The target is a tRNA (guanine-N(1)-)-methyltransferase C-terminal domain-containing protein from Myxococcota, or possibly one domain of it: MRLALALVHYPVLDRSGETVTTAITNLDLHDMARSARTYGAERLFVVHPVAAQRALAERIKEHWVLGSGKRRIPDRAVALDVLSVVPSLDDVYSALSGSGRRGVEVWTTAAASRGLPVTSYAATRARLAQASDPVVILFGTGWGLAPEVIADADVRIEPIRAEASTGYNHLSVRAACAITLDRLLGDRNAG

The starting binder is a nanobody of 120 residues: QVQLVESGGGLVQAGGSLRLSCAASGFTISRYVTGWYRQAPGKQRELVAAITSDGFTHYADFVEGRFTISRGNAKNTVYLQMNSLSVEDTAVYYCATWVTNDKGSLREYWGQGTQVTVSS

Here is the predicted structure of the unmutated complex.
């Protein structure tokens, strides 16, 4: 089983539903890299079309992975080793398979129903256990992945929902990632 | 209005130094990523250096330790100290910043540029 994660900054939606690019944040990188390493994802891709933003991500990785002298935080350095910074989703797919998109199982999370079929976490876990192609789970920043990315996906994982009906559904991408990974790969029999 | 104004360019002999300034107005520059780019005649614009909101810096390989990007938060300004200049550094230098608006969209702002000319 090969599993990768992608933190997508383009194409994503703004609050108005327009396709936009969002900024990379240090907090997203650190938290998602630690989650990736904790749950056994082989790679966390950071997707961003702007060179200066990619330079930010590469500098963060270089500082913690390759050393800044002597003030490294060991757990963060190990976690950030899984980072790969790329300009586009096509670069993610090419990095995972010589066949590009067609050699990759592309999974998304769904923030809300958009009339497309979703897959339960139980069914998604079963599919992951039997996957022969590498799996990448895409996490959209901002207000979520652009509709064309979701429509292209092989699996659209059902939305994360709380039992309480609060009316608030704006989990950070870091939180969505951690919850998704735990529901797919967490120790379900520990409790 | 978001505005960036570069200054500090000019003519300098090879081996010399210049300090470029990028003064920002209409936003707090230290909250965002700022980059210095350059464009020589007939060439594509290329990243020279970047500084993050957290103060991490990045340099293109061709800088080879000669330039330093820094920021003066009290003056809302980003600097590029350029030492050991060579003829190959001759270009128009631009600063750019990427600002997230209230809808979550990343907006790109560029200054007008400042000419750096290195004579042999």
């Amino acid at each position: 089983m090969r599993l990768a994660l992608a933190l997508v900054h383009y194409p994503v939606l703004d609050r108005s539903g327009e396709t936009v690019t969002t900024a990379i944040t240090n907090l997203d990188l650190h938290d998602m890299a630690r989650s990736a390493r904790t749950y056994g994802a082989e790679r966390l891709f950071v997707v961003h079309p702007v060179a200066a933003q990619r330079a930010l991500a590469e500098r963060i990785k270089e500082h913690w992975v390759l050393g800044s002298g002597k003030r490294r935080i060991p757990d963060r350095a190990v976690a950030l080793d899984v980072l790969s910074v790329v300009p586009s989703l096509d670069d993610v797919y090419s990095a995972l398979s010589g066949s590009g998109r067609r050699g990759v199982e592309v999974w998304t999370t769904a923030a809300a129903s958009r009339g497309l079929p979703v897959t339960s976490y139980a069914a998604t876990r079963a599919r992951l256990a039997q996957a022969s192609d590498p799996v990448v789970i895409l996490f959209g920043t901002g207000w979520g992945l652009a509709p064309e990315v979701i429509a292209d996906a092989d699996v659209r994982i059902e939305p994360i929902r709380a039992e309480a009906s609060t009316g608030y559904n704006h989990l950070s991408v870091r939180a969505a990632c951690a919850i998704t990974l735990d529901r797919l790969l967490g120790d379900r029999n520990a409790g | 209005q978001v505005q960036l104004v570069e200054s500090g360019g000019g003519l300098v002999q090879a081996g010399g130094s210049l300090r470029l300034s990028c003064a920002a107005s209409g936003f707090t520059i230290s909250r965002y990523v700022t980059g210095w780019y350059r464009q020589a005649p007939g060439k594509q614009r290329e990243l020279v250096a970047a500084i993050t909101s957290d103060g991490f810096t990045h340099y293109a390989d061709f800088v080879e330790g000669r330039f330093t990007i820094s920021r003066g938060n009290a003056k809302n300004t980003v600097y590029l100290q350029m030492n050991s200049l060579s003829v190959e550094d001759t270009a128009v230098y631009y600063c750019a910043t990427w600002v997230t608006n209230d809808k979550g969209s990343l907006r790109e702002y560029w200054g007008q540029g400042t000419q750096v000319t290195v004579s042999s």

The site on the target includes the helical residues Asn26, Ala51, Ala52, Gln53, Ala55, Leu56, Arg59 and Ile60. Strands contribute Asp14, Val20 and His48, and loops add Arg15, Ser16, Thr21, Thr22, Ala23, Val50 and Trp143. Numbering runs sequentially along each chain and follows no antibody scheme.

Nothing here is measured: all structures and binding effects are computational predictions. Each design makes substitutions in the template, the best binder so far. The first template is the starting nanobody, which cannot be placed on the target with confidence.

Design 1. Is predicted binding to the target lower or higher after His58Ala?

Prediction: Neither; essentially the same. This CDR2 substitution trades an imidazole ring for a methyl group. Neither version has a reliable pose, so contacts cannot be compared, and the template keeps His58.

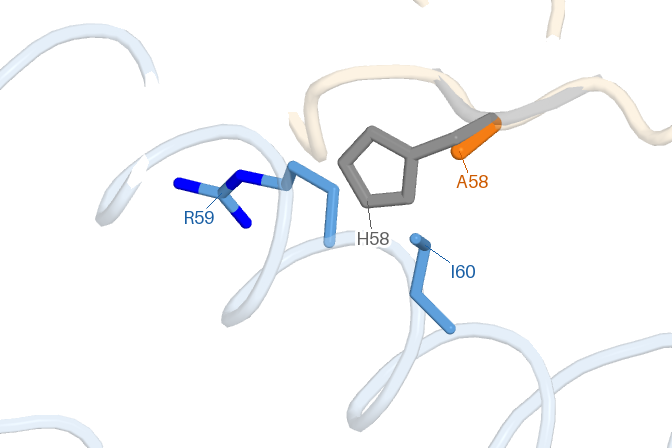
His58Ala near target Arg59 and Ile60, with the old binder laid onto the new pose, the old side chain gray, the new one orange and target residues blue. Only one of the repeated predictions is pictured each time, with dashes for its possible hydrogen bonds; some don't hold up in repeat predictions, and the text doesn't count them.

Design 2. Does Phe56Leu improve modelled binding to the target?

Prediction: No, it's roughly neutral. This CDR2 side chain loses its aromatic ring but stays hydrophobic. The binder's placement remains uncertain, and the substitution is not kept.

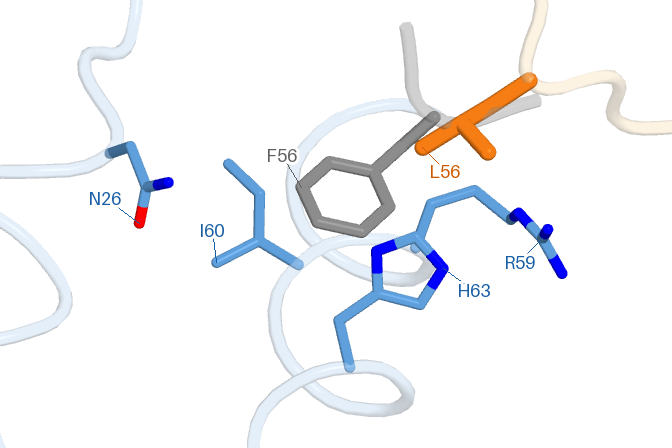
Phe56Leu with target Asn26, Arg59, Ile60 and His63.

Design 3. Tighter or looser predicted binding after Ser105Trp/Leu106Lys?

Prediction: Looser. CDR3 takes on a bulky indole and, next to it, a positive charge in place of a hydrophobic side chain. No trustworthy contacts show which matters, and both are dropped.

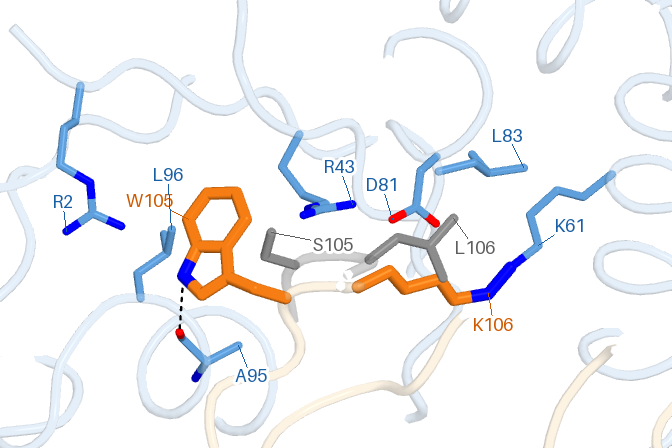
Ser105Trp/Leu106Lys near target Arg2, Arg43, Lys61 and Asp81, with the old binder overlaid on the new pose.

Design 4. Is Phe56Ile/Lys103Ser harmful or helpful to the modelled complex?

Prediction: Harmful. A branched aliphatic side chain replaces the ring in CDR2, while CDR3 loses a long, charged one. Their effects cannot be separated, the pose is unsettled, and the template stands.

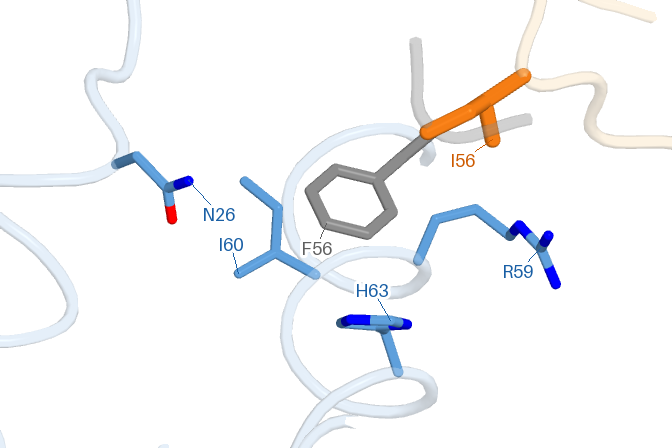
Phe56Ile with target Asn26, Arg59, Ile60 and His63.

Design 5. Is the His58Asn variant expected to bind worse than the template?

Prediction: Yes, worse. A polar amide fares less well at this CDR2 position than alanine does, although both are smaller than histidine. There is no dependable interface to explain the difference, and His58 stays.

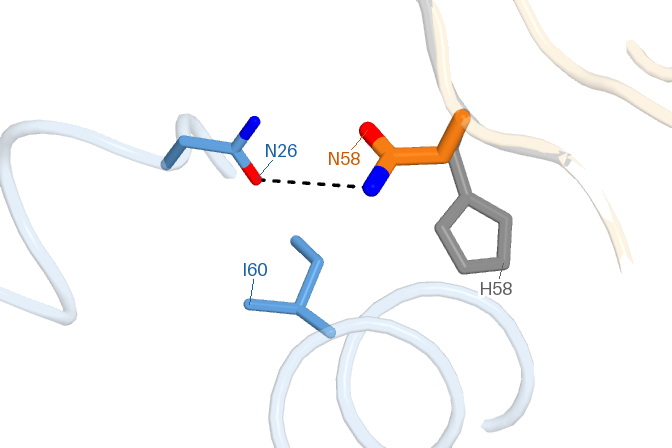
His58Asn near target Asn26 and Ile60, with the old binder overlaid on the new pose.

Design 6. Does His58Trp reduce computed binding to the target?

Prediction: Yes, it reduces it. The larger ring may be hard to accommodate in CDR2, though the pose is too doubtful to show this. The template is unchanged.

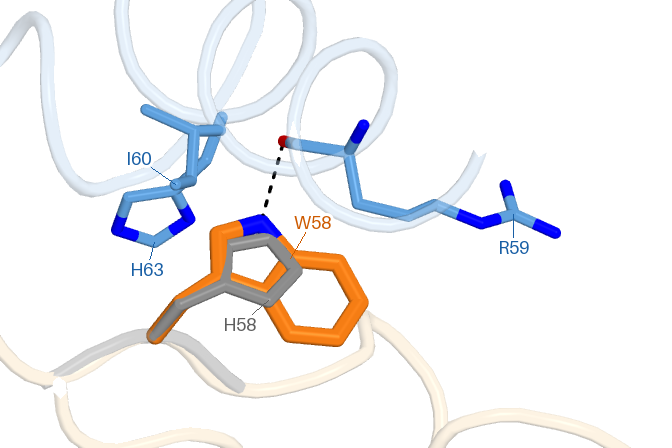
His58Trp near target Arg59, Ile60 and His63, with the old binder overlaid on the new pose.

Design 7. Is predicted binding lower or higher after Phe56Asn/Thr57Glu?

Prediction: Lower. This stretch of CDR2 becomes more polar and gains a negative charge. The model offers no firm contacts to account for the loss, and the pair is set aside.

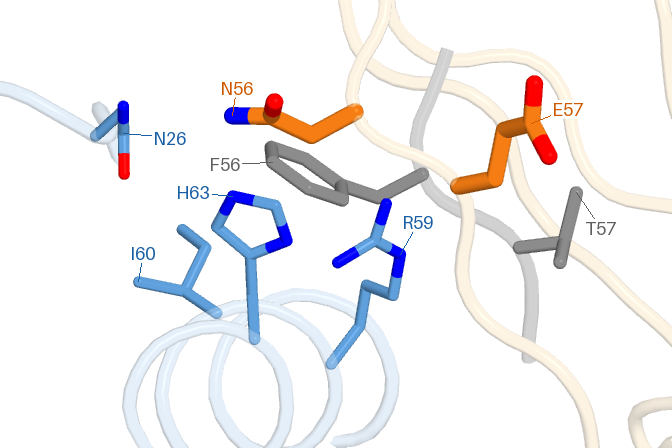
Phe56Asn/Thr57Glu with target Asn26, Arg59, Ile60 and His63.

Design 8. Does Phe56Met/Leu106Tyr improve modelled binding?

Prediction: No, it makes binding worse. CDR2 receives a flexible thioether and CDR3 a phenol ring. The binder is still not reliably placed, neither substitution can be blamed alone, and neither is kept.

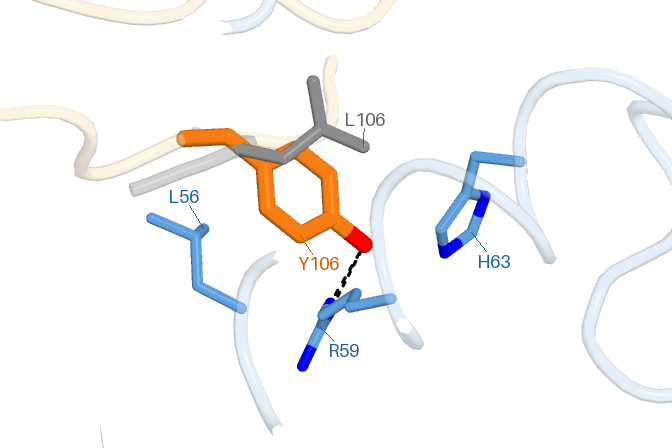
Leu106Tyr near target Leu56, Arg59 and His63, with the old binder overlaid on the new pose.

Design 9. Tighter or looser predicted binding after Leu106Phe?

Prediction: Looser. Both side chains are hydrophobic, which suggests that size or shape matters at this CDR3 position, although its contacts are uncertain. Leu106 stays.

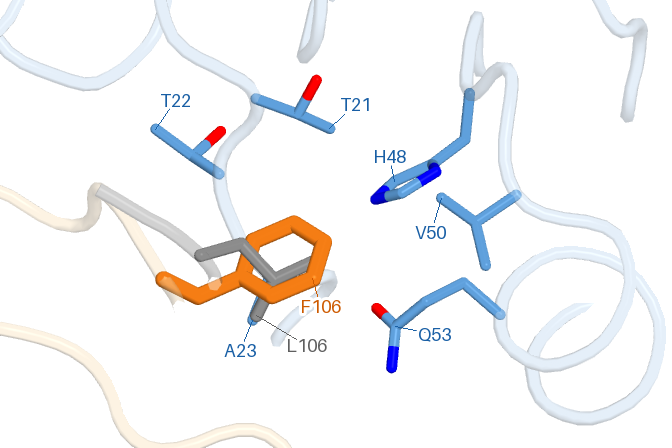
Leu106Phe with target Thr21, Thr22, Ala23, His48, Val50 and Gln53.

Design 10. Is Gly104Tyr harmful or helpful to the modelled complex?

Prediction: Harmful. Glycine allows backbone angles that other residues resist, so tyrosine may restrict or crowd CDR3. No secure pose backs this up, and the template keeps Gly104.

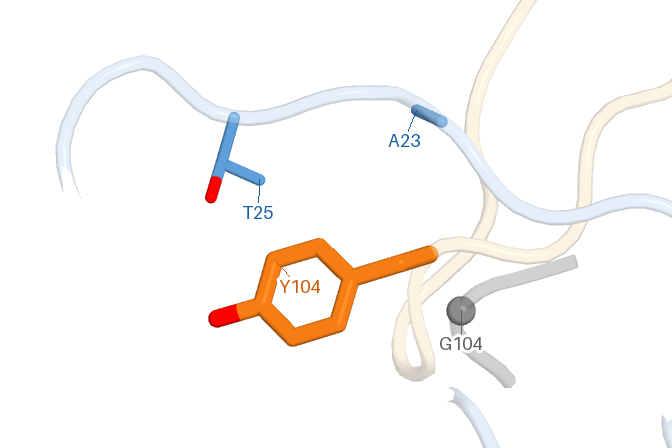
Gly104Tyr near target Ala23 and Thr25, with the old binder overlaid on the new pose.

Design 11. Is the Phe56Asp/Gly104Ser variant expected to bind worse than the template?

Prediction: Yes, worse. A carboxylate replaces the hydrophobic ring in CDR2, and CDR3 again loses its glycine. With the interface unresolved, either could be responsible, and both are discarded.

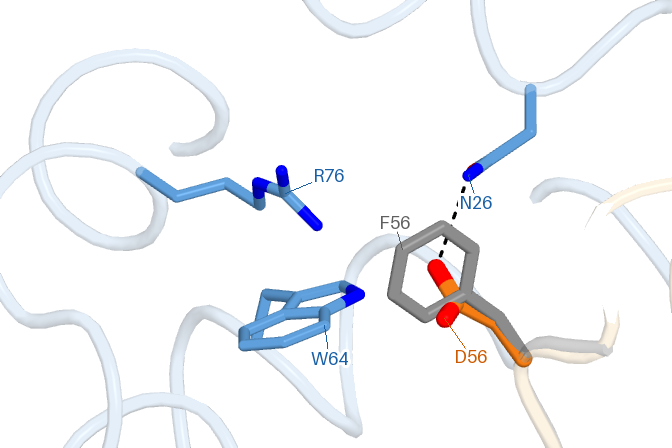
Phe56Asp near target Asn26, Trp64 and Arg76, with the old binder overlaid on the new pose.

Design 12. Does Leu106Val reduce computed binding?

Prediction: Yes, it reduces it. The pose is again uncertain, but a shorter hydrophobic side chain loses out just as a larger one does. This CDR3 position seems to favor the shape of leucine, which is retained.

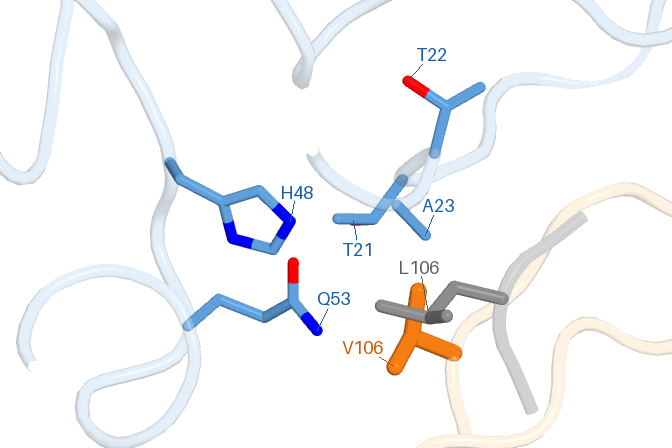
Leu106Val with target Thr21, Thr22, Ala23, His48 and Gln53.

Design 13. Is predicted binding lower or higher after Thr52Ser?

Prediction: Higher, by a large margin. The template with Thr52 has no well-defined placement, whereas this design does, with Ser52 of CDR2 resting against Leu56 on a target helix.

Serine keeps threonine's hydroxyl but lacks its methyl branch. A plausible reading is that the methyl obstructs a close approach to target Leu56, or holds CDR2 in a less suitable shape. This design becomes the template.

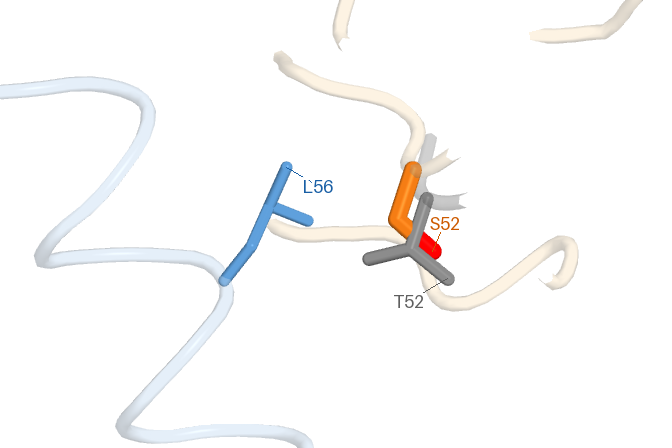
Thr52Ser with target Leu56.

Design 14. Does Ser105Gln improve modelled binding?

Prediction: No, it makes binding far worse. Ser105 in CDR3 lies against target Val20. Glutamine keeps that contact and adds a hydrogen bond to target Asp14, but its neighbors lose their hold. The backbone of binder Asp102 no longer bonds to target Arg15, and binder Lys103 loses both its contact with target Asp14 and its main-chain hydrogen bond with Arg15.

The longer side chain may shift the loop, at a cost that its own hydrogen bond does not repay. The template keeps Ser105.

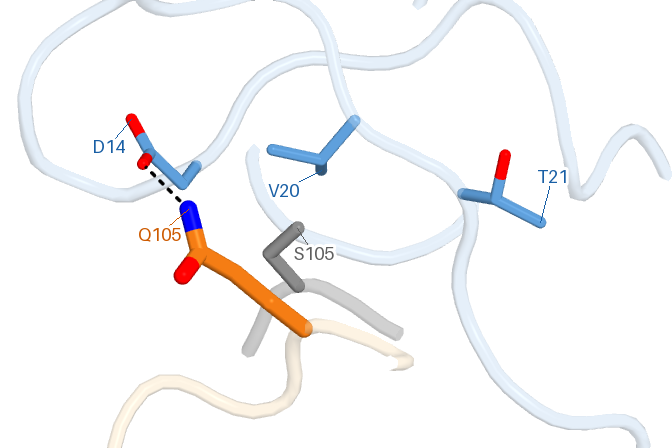
Ser105Gln with target Asp14, Val20 and Thr21.

Design 15. Tighter or looser predicted binding after Phe56Leu/Trp98Tyr?

Prediction: Tighter. In CDR2, Phe56 touches target Ile60 and His63, while the leucine replacing it meets Arg59 and Ile60. In CDR3, Tyr98 keeps the contacts that tryptophan makes with target Val50 and Ala52. Elsewhere on the binder, framework Tyr37 gains a hydrogen bond to the backbone of target Ala52, framework Leu47 reaches target Ala51, and Ala50 of CDR2 meets target Ala52.

The smaller side chains may let this face of the nanobody settle closer to the helix. Phe56Leu alone is neutral in design 2, but on a different template, so neither substitution can claim the gain. Both are carried forward.

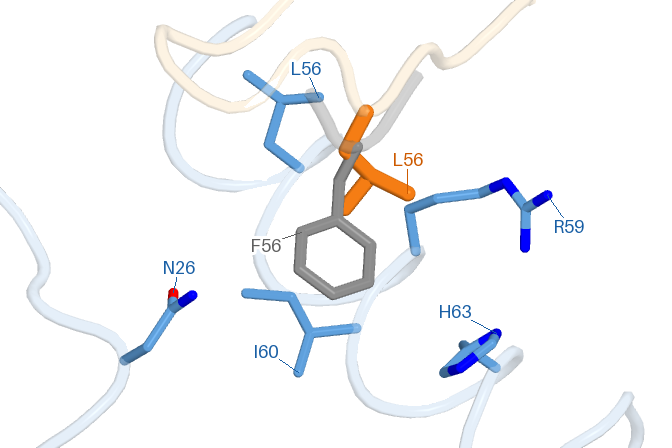
The binder's Phe56Leu with target Asn26, Leu56, Arg59, Ile60 and His63.

Design 16. Is Leu106Tyr harmful or helpful to the modelled complex?

Prediction: Very harmful. Leu106 in CDR3 nestles among target Thr21, Thr22, Ala23 and Gln53, and its backbone hydrogen-bonds to that of Thr21. Tyrosine touches only Thr21 and Thr22 and loses the bond. Binder Lys103 also parts from target Asp14 and Arg15, and binder Leu56 from target Ile60.

The long, rigid ring probably cannot take leucine's place while keeping the backbones paired. A need for leucine's shape would also fit the earlier losses with phenylalanine and valine. Leu106 stays.

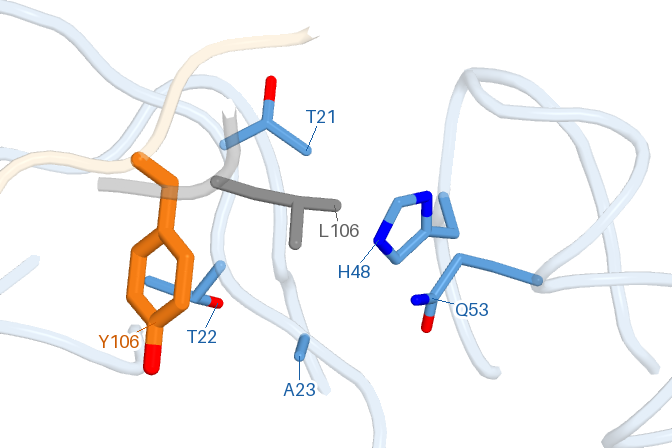
Leu106Tyr with target Thr21, Thr22, Ala23, His48 and Gln53.

Design 17. Is the His58Ala variant expected to bind worse than the current template?

Prediction: No, it's better. His58 in CDR2 contacts target Ala55, while alanine contacts both Ala55 and Leu56 of the target. A compact, nonpolar side chain seems to suit this hydrophobic stretch of helix, in keeping with the poorer showing of polar asparagine and bulky tryptophan on the starting template.

The same substitution is neutral in design 1, so its value may depend on the binder already sitting close to the helix. Ala58 joins the template.

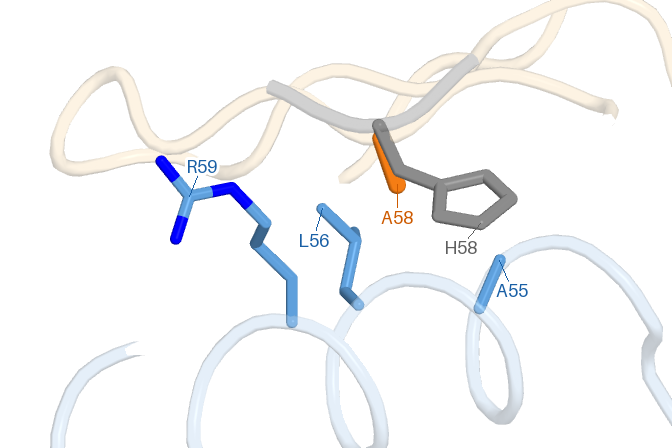
His58Ala with target Ala55, Leu56 and Arg59.

Design 18. Does Ser105Ile reduce computed binding?

Prediction: No, binding holds. Isoleucine keeps serine's contact with target Val20 and also touches Asp14. Binder Lys103 loses its contact with target Asp14 and its backbone bond with Arg15, while binder Gly104 gains a main-chain hydrogen bond with target Ala23.

CDR3 appears to exchange one backbone attachment for another, which may be why isoleucine is tolerated where glutamine is not. With no clear gain, the template keeps Ser105.

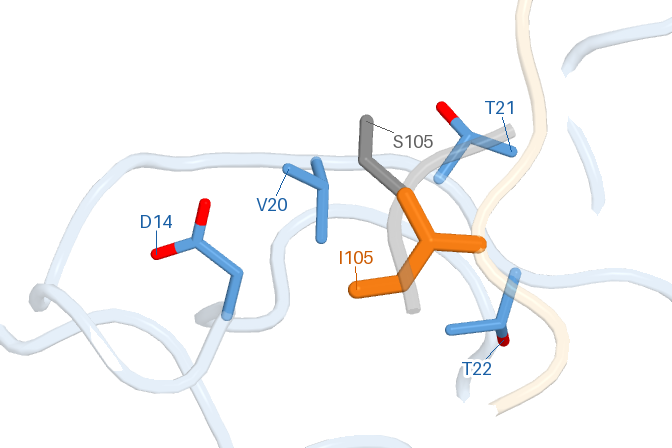
Ser105Ile with target Asp14, Val20, Thr21 and Thr22.

The best binder overall is design 17, which carries Thr52Ser/Phe56Leu/His58Ala/Trp98Tyr. It has a confidently modelled interface and is predicted to bind far better than the starting nanobody.

Its sequence is: QVQLVESGGGLVQAGGSLRLSCAASGFTISRYVTGWYRQAPGKQRELVAAISSDGLTAYADFVEGRFTISRGNAKNTVYLQMNSLSVEDTAVYYCATYVTNDKGSLREYWGQGTQVTVSS

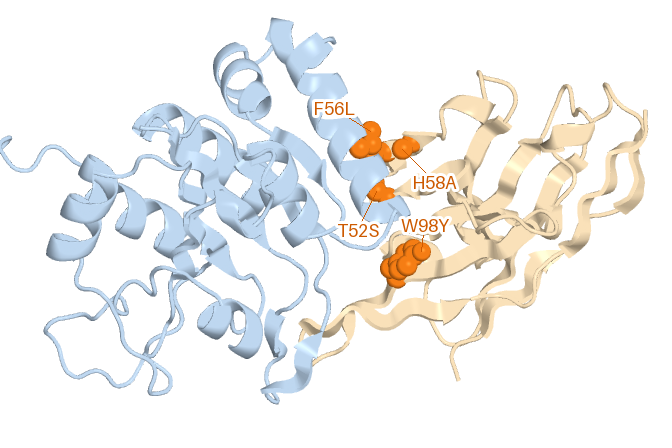
The whole final complex, with the target pale blue, the binder pale orange and the side chains that differ from the start as orange spheres.

The predictions favor a binder that brings a compact face to the target's helical residues from Ala51 to Ile60. Binder Val33, Ala50, Ser52 and Ala58 gather around target Leu56, with serine strongly preferred to threonine at position 52 and a small, nonpolar side chain preferred at 58. Binder Leu56 lies against target Arg59 and Ile60, and the backbone of binder Thr57 hydrogen-bonds to that arginine. Binder Tyr37, Leu47 and Tyr98 meet target Ala52, so the framework shares the interface with the loops. Leucine at binder position 56 and tyrosine at 98 are supported only as a pair.

In CDR3, the predictions favor backbone pairing with the target's loops: binder Lys103 with target Arg15, and binder Leu106 with target Thr21. Leucine is the best of the side chains tried at 106, serine or isoleucine serves at 105, and Gly104 is best left in place. They disfavor aromatic rings or valine at 106, glutamine at 105 and, on the less certain evidence of the starting template, asparagine or tryptophan at 58. Above all, they advise against gaining a side-chain contact at the price of backbone hydrogen bonds that nothing replaces.